Fitting an antibody to a bacterial ABM domain

This site on a bacterial ABM domain-containing protein poses a mixed chemical problem. Glutamates and arginines lie among valine, proline and phenylalanine side chains, spread over helices, strands and loops. A binder has to cover the nonpolar surface while compensating any charged group it takes away from water.

Here the binder is an antibody Fv with chains VH and VL. All structures are modelled, and every gain, loss or tie in binding is computed rather than measured.

Target: MTSALIARYHVVPGNAARVEDALRAMAERVKADEPACLIYNANVDPDNENLYCLYEVYTDEDAVAAHRETPHFKEFIESIIVPVLEKRERELYRQVIG

Starting design: VH: QVQLVQSGAEVKKPGASVKVSCKASGYTFTAFDINWMRQAPGQGLEWMGWINTSSGDTTYADKFQGRVTFTLDTSISTAYMELSRLRSDDTAVYYCARELKGWDGYLDYWGQGTLVTVSS VL: DVVMTQSPLSLPVTLGQPASISCRSSQSLRKPNRLIELHWYLQKPGQSPQLLIYLVKQRASGVPDRFSGSGSGTDFTLKISRVEAEDVGVYYCMQSSNEPYTFGQGTKLEIK

Backbone model:
């Protein structure tokens, strides 16, 4: 089942530029190395510069899990982004209209 | 390469305290929170709580509230669990395990365990 | 607290045969728009627990594909399609949807 994932990164104030730079690099690697990731968009809340919203679409839930195991997830998400988040929230949906 | 190495076994008398260390290596320490579990001899696993490795905020299971304290030394990538007013039924192997900060809640790497024996 | 109940508690199996372990929660682990946080660990003799399956069905790194997980709501199952000698140990389910995190009692798998 095609899965849509929404993640919210609540960034510690002062770190948004670092997070955005890491997300740009992450997105390039996802597009190059994860063909099962159909969409990888990073968005920022227009009223909160420290709130990022990731909209991700995968061919199935196995592809969602595989994403976490990639070298670029470890390099950018684990090593750079997560340490400067106040919290991270994730929601999973079944895509019914794409 | 990811390792959680715990301090050695301890023998304590009732009423004493014990402090177990958990030293992390091979990953970014502040990307993962540390959970503590224990396992009495011949018994199952029991969650004691966790500590946020960035903020130092803690959550303790109600059973241990008031007797357990989790602390950190982030300069050496180490978490600590101190259990006070020990009783004989605190005899157990104590484990630390890491959890990526977020919603997933699974413990992907565990320390080797620390046996704490409480006997008179 | 969410009570996790495993069945069976003792599971003798013949090498090469399938095995199945049940885990039931006292309340639904489903939360709106959340992944179900039900995980399986294996504790081999003399070792610390190791992650086997996470989020109901996802195999941890290095876990062979003979291991599979399934379930939803309150009923979850771990299956081993062909038991090997290295699979001996105690299997625990754990939920992390609610604090405190809670484990099942364990299922001891042994070769008969």
């Amino acid at each position: 089942m095609t899965s849509a994932l929404i993640a919210r990164y609540h960034v510690v104030p002062g770190n948004a530029a670092r997070v955005e730079d890491a997300l740009r690099a992450m997105a390039e690697r996802v597009k190059a190395d994860e063909p099962a990731c159909l969409i990888y968009n990073a968005n920022v809340d227009p009223d909160n510069e420290n709130l990022y919203c990731l909209y991700e679409v995968y061919t199935d839930e196995d592809a969602v899990a595989a994403h976490r195991e990639t070298p670029h997830f470890k390099e950018f998400i684990e090593s750079i982004i997560v340490p400067v988040l106040e919290k991270r929230e994730r929601e999973l949906y079944r895509q019914v209209i794409g | 390469q990811v390792q959680l190495v715990q301090s050695g076994a301890e023998v304590k008398k009732p009423g004493a305290s014990v402090k177990v260390s958990c030293k992390a290596s091979g990953y970014t320490f502040t990307a993962f929170d540390i959970n503590w579990m224990r396992q009495a001899p011949g018994q199952g696993l029991e969650w004691m709580g966790w500590i946020n490795t960035s903020s130092g905020d803690t959550t303790y299971a109600d059973k241990f509230q008031g007797r357990v304290t989790f602390t950190l030394d982030t300069s050496i990538s180490t978490a600590y669990m101190e259990l006070s007013r020990l009783r004989s039924d605190d005899t157990a192997v104590y484990y630390c395990a890491r959890e990526l900060k977020g919603w997933d809640g699974y413990l992907d790497y565990w320390g080797q365990g620390t046996l704490v024996t409480v006997s008179s | 607290d969410v009570v996790m109940t495993q069945s069976p508690l003792s599971l003798p199996v013949t090498l090469g045969q399938p095995a199945s372990i049940s885990c039931r929660s006292s309340q639904s682990l489903r939360k709106p728009n959340r992944l179900i946080e039900l995980h399986w660990y294996l504790q081999k003799p003399g070792q610390s627990p190791q992650l086997l399956i996470y989020l109901v069905k996802q195999r941890a790194s290095g876990v062979p594909d003979r291991f599979s997980g399934s379930g939803s709501g309150t009923d979850f199952t771990l299956k081993i399609s062909r038991v090997e000698a290295e699979d001996v140990g105690v299997y625990y389910c754990m939920q992390s949807s609610n604090e405190p995190y809670t484990f099942g009692q364990g299922t001891k798998l042994e070769i008969k």

Residues are numbered sequentially along each chain, not by an antibody scheme. Each round tests a substitution against the reference, the best design so far, which at first is the starting design.

What does VL Gln58→Arg do? The glutamine, in CDR-L2, rests against Ala65 on a target helix.

Result: Predicted binding is about the same, and the reference stays. Arginine keeps the Ala65 contact, forms a salt bridge with target Asp62 and hydrogen-bonds to the backbone of target Glu61. The cost of desolvating and ordering a long, charged side chain may cancel these gains.

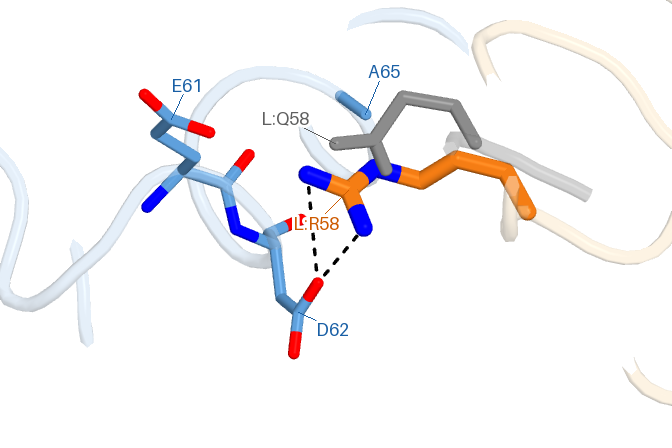
VL Gln58→Arg, with the old side chain in gray, the new one in orange and target Glu61, Asp62 and Ala65 in blue. Each close-up shows one of several predicted models, with close polar atoms joined by dashes; the description keeps to bonds found in a majority of the models.

How does VH Asp108→Ala fare? This CDR-H3 aspartate only grazes target Arg68.

Result: The variant is expected to be a much weaker binder and is set aside. Its modelled placement is too uncertain for contacts to be read. The aspartate may support the shape of CDR-H3, since its slight contact with the target cannot explain so large a loss.

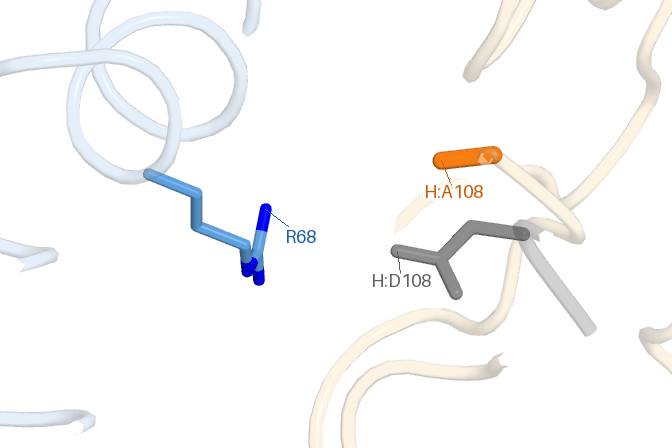
VH Asp108→Ala, shown with target Arg68.

What happens with VH Phe32→Tyr? The phenylalanine ring, in CDR-H1, lies against target Glu78.

Result: This is expected to be a comparable binder, so phenylalanine stays. Tyrosine preserves the packing and adds a hydrogen bond to Glu78, which probably just replaces one that water would supply.

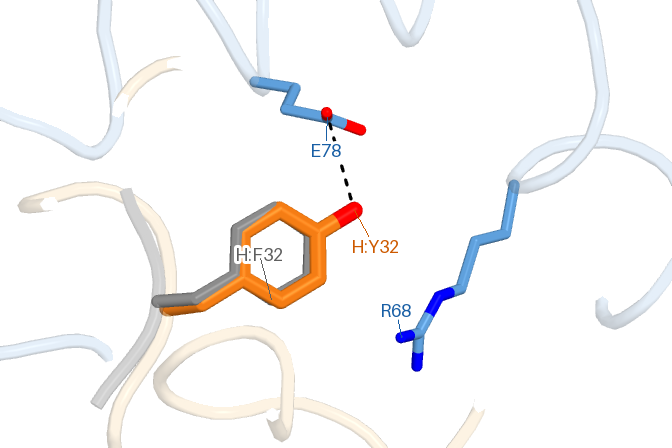
VH Phe32→Tyr, with target Arg68 and Glu78.

What follows from VH Thr28→Val? The threonine, also in CDR-H1, hydrogen-bonds to target Ser79.

Result: The valine design is expected to be a stronger binder and becomes the reference. Valine gives up the hydrogen bond and nestles against target Ser79 and Pro83. Elsewhere, VH Trp103 meets target Val82, VL Tyr54 meets target Glu69, and VL Asn33 adds a hydrogen bond to the backbone of target Leu92. Valine resembles threonine in shape, so a nonpolar surface seems to suit the neighborhood of the proline better than a hydroxyl does.

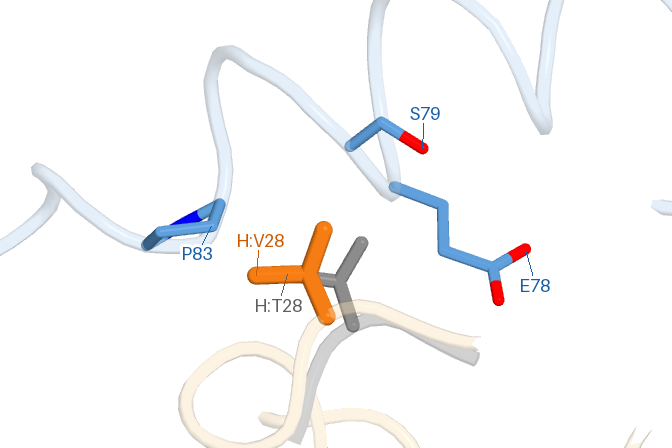
VH Thr28→Val beside target Glu78, Ser79 and Pro83.

What is the effect of VH Tyr27→Asn? This CDR-H1 tyrosine makes no lasting contact with the target.

Result: A much weaker binder is expected, and tyrosine is retained. Asparagine does not engage the target either, but distant contacts shift. VL Arg30 gains a salt bridge to target Glu61, VL Leu35 and Leu55 meet target Ala65, and VL Gln58 loses a hydrogen bond to target Asp62. These shifts do not clearly explain the drop; the ring may brace its loop from within.

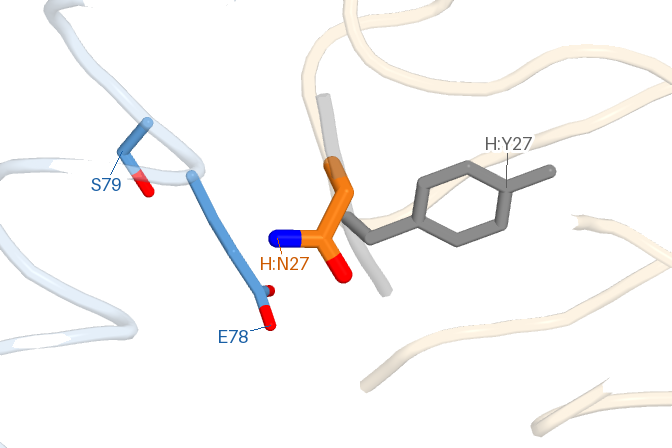
VH Tyr27→Asn, shown with target Glu78 and Ser79.

How does VL Leu35→Phe compare? The leucine, in CDR-L1, touches target Glu61 and Leu92.

Result: This variant is expected to be a stronger binder and takes over as the reference, carrying VH Val28 with it. Phenylalanine keeps the leucine's partners and also reaches target Val64 and Arg90, although VL Tyr54 stops packing against target Glu69. The larger ring appears to fill the space between the target's helix and strand more completely.

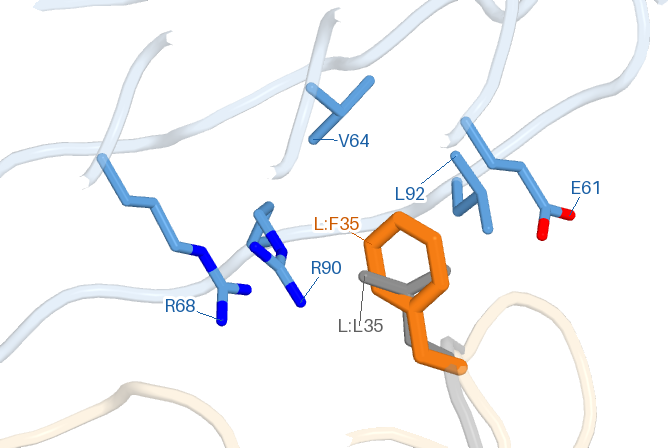
VL Leu35→Phe among target Glu61, Val64, Arg68, Arg90 and Leu92.

What does VL Asn33→Thr bring? This CDR-L1 asparagine sits against target Glu91 and Tyr93, and both its backbone and its side chain hydrogen-bond to the backbone of target Leu92.

Result: Predicted binding is essentially unchanged, and the reference stands. Threonine loses the side-chain hydrogen bond but keeps the packing and the backbone pairing, which suggests that those matter more along this strand.

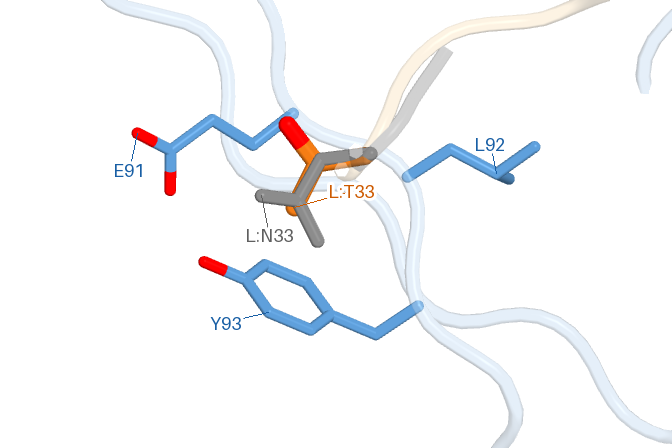
VL Asn33→Thr alongside target Glu91, Leu92 and Tyr93.

Where does VL Leu55→Gln lead? The leucine, in CDR-L2, only brushes target Arg68.

Result: A binder of similar strength is expected, so leucine remains. Glutamine lightly touches target Arg90, VH Trp103 gains contact with that arginine, and VL Phe35 loses contact with target Glu61. The position seems too peripheral for its polarity to matter much.

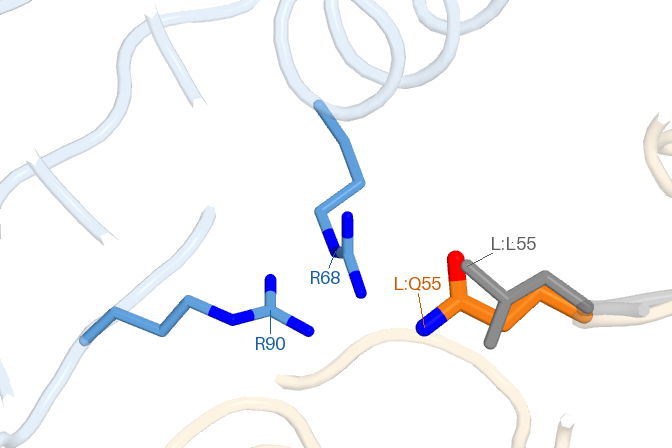
VL Leu55→Gln, with target Arg68 and Arg90.

What happens with VH Leu100→Val? In the reference, this CDR-H3 leucine presses against target Phe73 and Glu78.

Result: The design is expected to be a much weaker binder and is dropped. Valine has no consistent contact with the target, and VH Ala31 loses touch with target Val82. Though still hydrophobic, valine is probably too short to reach this patch.

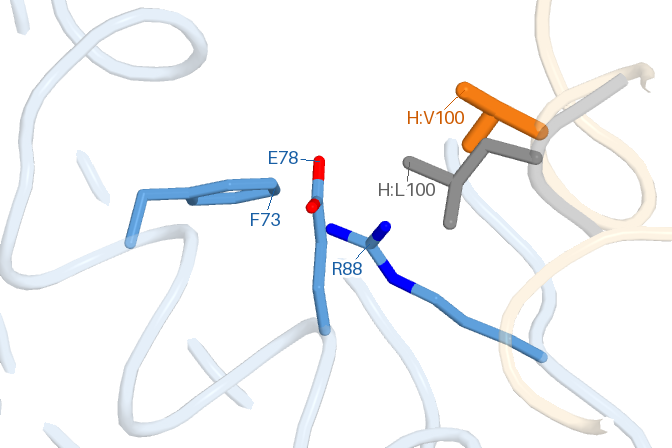
VH Leu100→Val, shown with target Phe73, Glu78 and Arg88.

How does VL Arg34→Ile fare? The arginine, in CDR-L1, makes only glancing contact with target Leu92.

Result: With isoleucine, the Fv is expected to be a weaker binder, so arginine stays. The new side chain merely skims target Arg90, and the contacts offer no clear explanation. A β-branched residue might disturb the loop that presents VL Asn33 and Phe35.

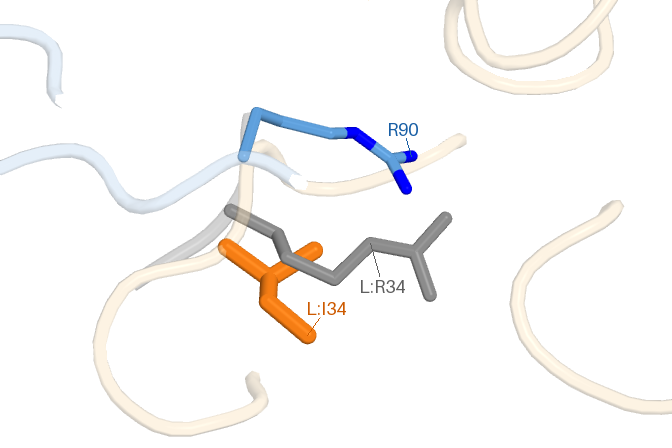
VL Arg34→Ile, with target Arg90.

What does VL Tyr54→Met do? This framework tyrosine hydrogen-bonds to target Glu69 in the reference.

Result: The prediction is a weaker binder, and the substitution is not kept. Methionine makes only faint contact with Glu69. It cannot donate the hydrogen bond and lacks the rigid ring, and either difference could contribute.

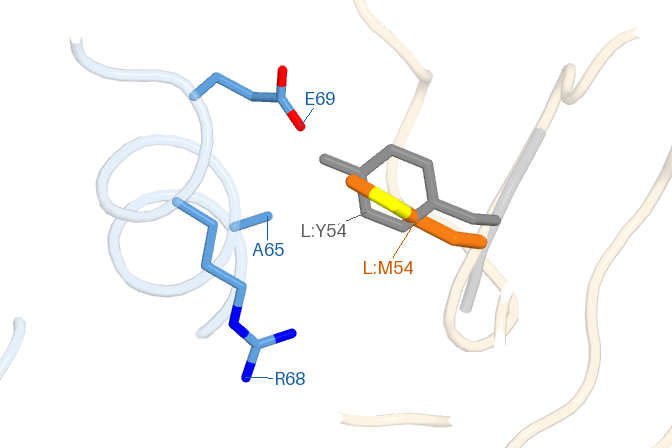
VL Tyr54→Met near target Ala65, Arg68 and Glu69.

And what about VL Tyr54→Glu? This round replaces the same tyrosine, the hydrogen-bond partner of target Glu69.

Result: This one is expected to be a much weaker binder, leaving the reference in place. The new carboxylate sits close to that of Glu69, while target Asp62 loses its salt bridge with VL Lys57 and its hydrogen bond with VL Gln58. Repulsion on top of the missing tyrosine would explain why glutamate costs more than methionine.

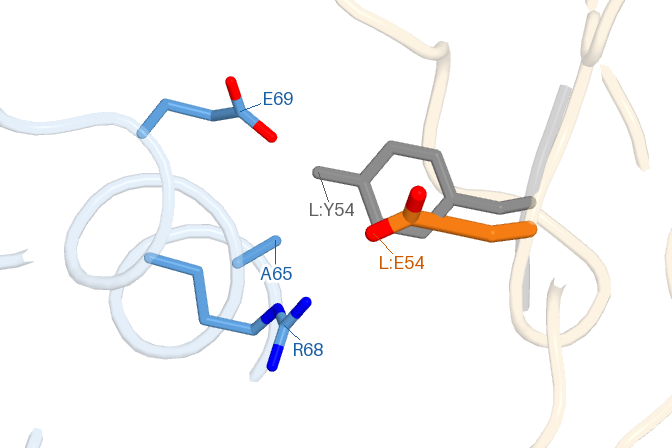
VL Tyr54→Glu near target Ala65, Arg68 and Glu69.

What follows from VH Leu100→Gln? This is again the leucine that lies against target Phe73 and Glu78.

Result: The variant is expected to be a weaker binder, and leucine is kept. Glutamine touches Glu78 and hydrogen-bonds to it but loses Phe73, while VH Ala31 trades target Val82 for Glu78. Since the penalty is smaller than with valine, the position seems to need both reach and nonpolar character, and glutamine supplies only the reach.

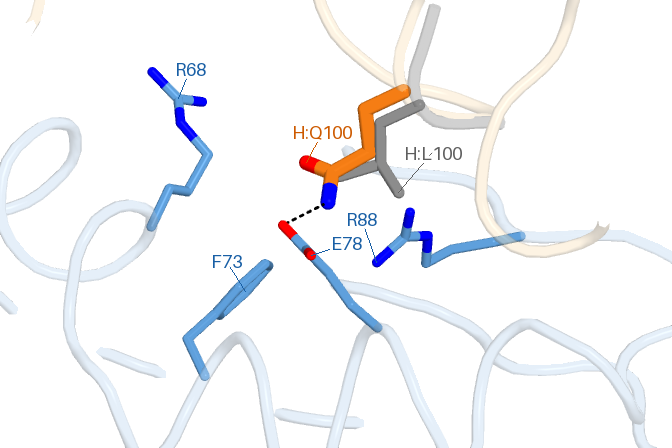
VH Leu100→Gln among target Arg68, Phe73, Glu78 and Arg88.

How does VL Leu55→Phe compare? The round returns to the CDR-L2 leucine that just grazes target Arg68.

Result: Expected binding is about level, so the reference holds. Phenylalanine only brushes target Arg90. VH Trp103 gains that arginine but loses target Phe73, and VL Lys57 loses its salt bridge to target Asp62. As with glutamine, the side chain probably engages the target too little to make a difference.

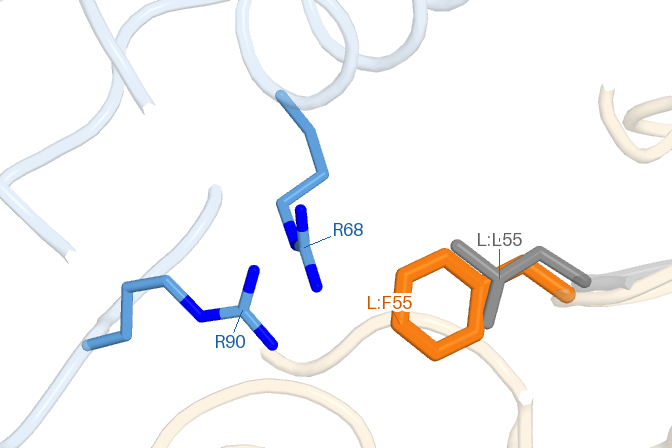
VL Leu55→Phe, with target Arg68 and Arg90.

What is the effect of VH Ser54→Leu? The serine, in CDR-H2, has no persistent contact with the target.

Result: The leucine design is expected to be a stronger binder and becomes the reference. Leucine comes into light contact with target Val12, Pro83, Leu85 and Glu86. It may shelter the edge of a mostly nonpolar patch, though such slight contacts make that explanation tentative.

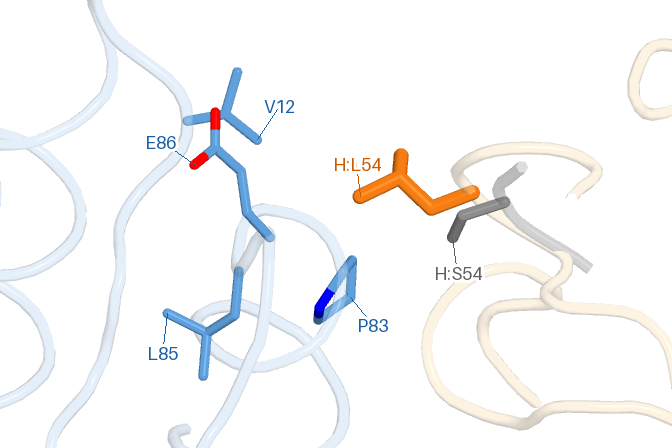
VH Ser54→Leu beside target Val12, Pro83, Leu85 and Glu86.

The best design overall combines VH Thr28→Val, VL Leu35→Phe and VH Ser54→Leu. It is expected to be a much stronger binder than the starting design, and its interface is modelled with confidence.

Final design: VH: QVQLVQSGAEVKKPGASVKVSCKASGYVFTAFDINWMRQAPGQGLEWMGWINTLSGDTTYADKFQGRVTFTLDTSISTAYMELSRLRSDDTAVYYCARELKGWDGYLDYWGQGTLVTVSS VL: DVVMTQSPLSLPVTLGQPASISCRSSQSLRKPNRFIELHWYLQKPGQSPQLLIYLVKQRASGVPDRFSGSGSGTDFTLKISRVEAEDVGVYYCMQSSNEPYTFGQGTKLEIK

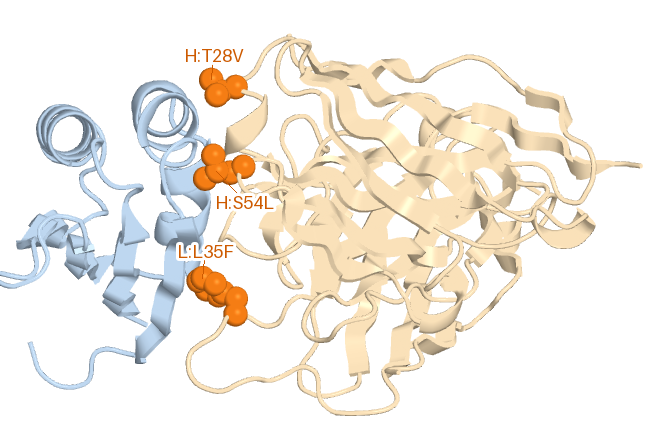
The whole final complex, with the target in pale blue, the binder in pale orange and the side chains that differ from the start as orange spheres.

For this target, the predictions favor a nonpolar center built on CDR-H3. VH Leu100 and Trp103 cover the region around target Phe73 and Val82, and leucine outranks both a shorter and a polar replacement. Around that center, they favor a small hydrophobic residue at VH 28 beside target Pro83, an aromatic ring at VL 35 between target Val64 and Leu92, and leucine over serine at VH 54.

Polar contacts complete the modelled interface. Tyrosine is preferred at VL 54, where it donates a hydrogen bond to target Glu69, and VL 33 pairs with the backbone of target Leu92 as either asparagine or threonine. Salt bridges join VH Arg98, VH Asp104 and VL Lys57 to target Glu78, Arg90 and Glu61, respectively, though no round substitutes those binder residues.

Extra polar bonds from VH 32 or VL 58 bring no clear predicted benefit, and VL 55 tolerates varied chemistry. The predictions argue against placing a negative charge beside target Glu69, shortening VH Leu100, or assuming that VH Tyr27, VH Asp108 and VL Arg34 are free to change because they make little or no contact with the target.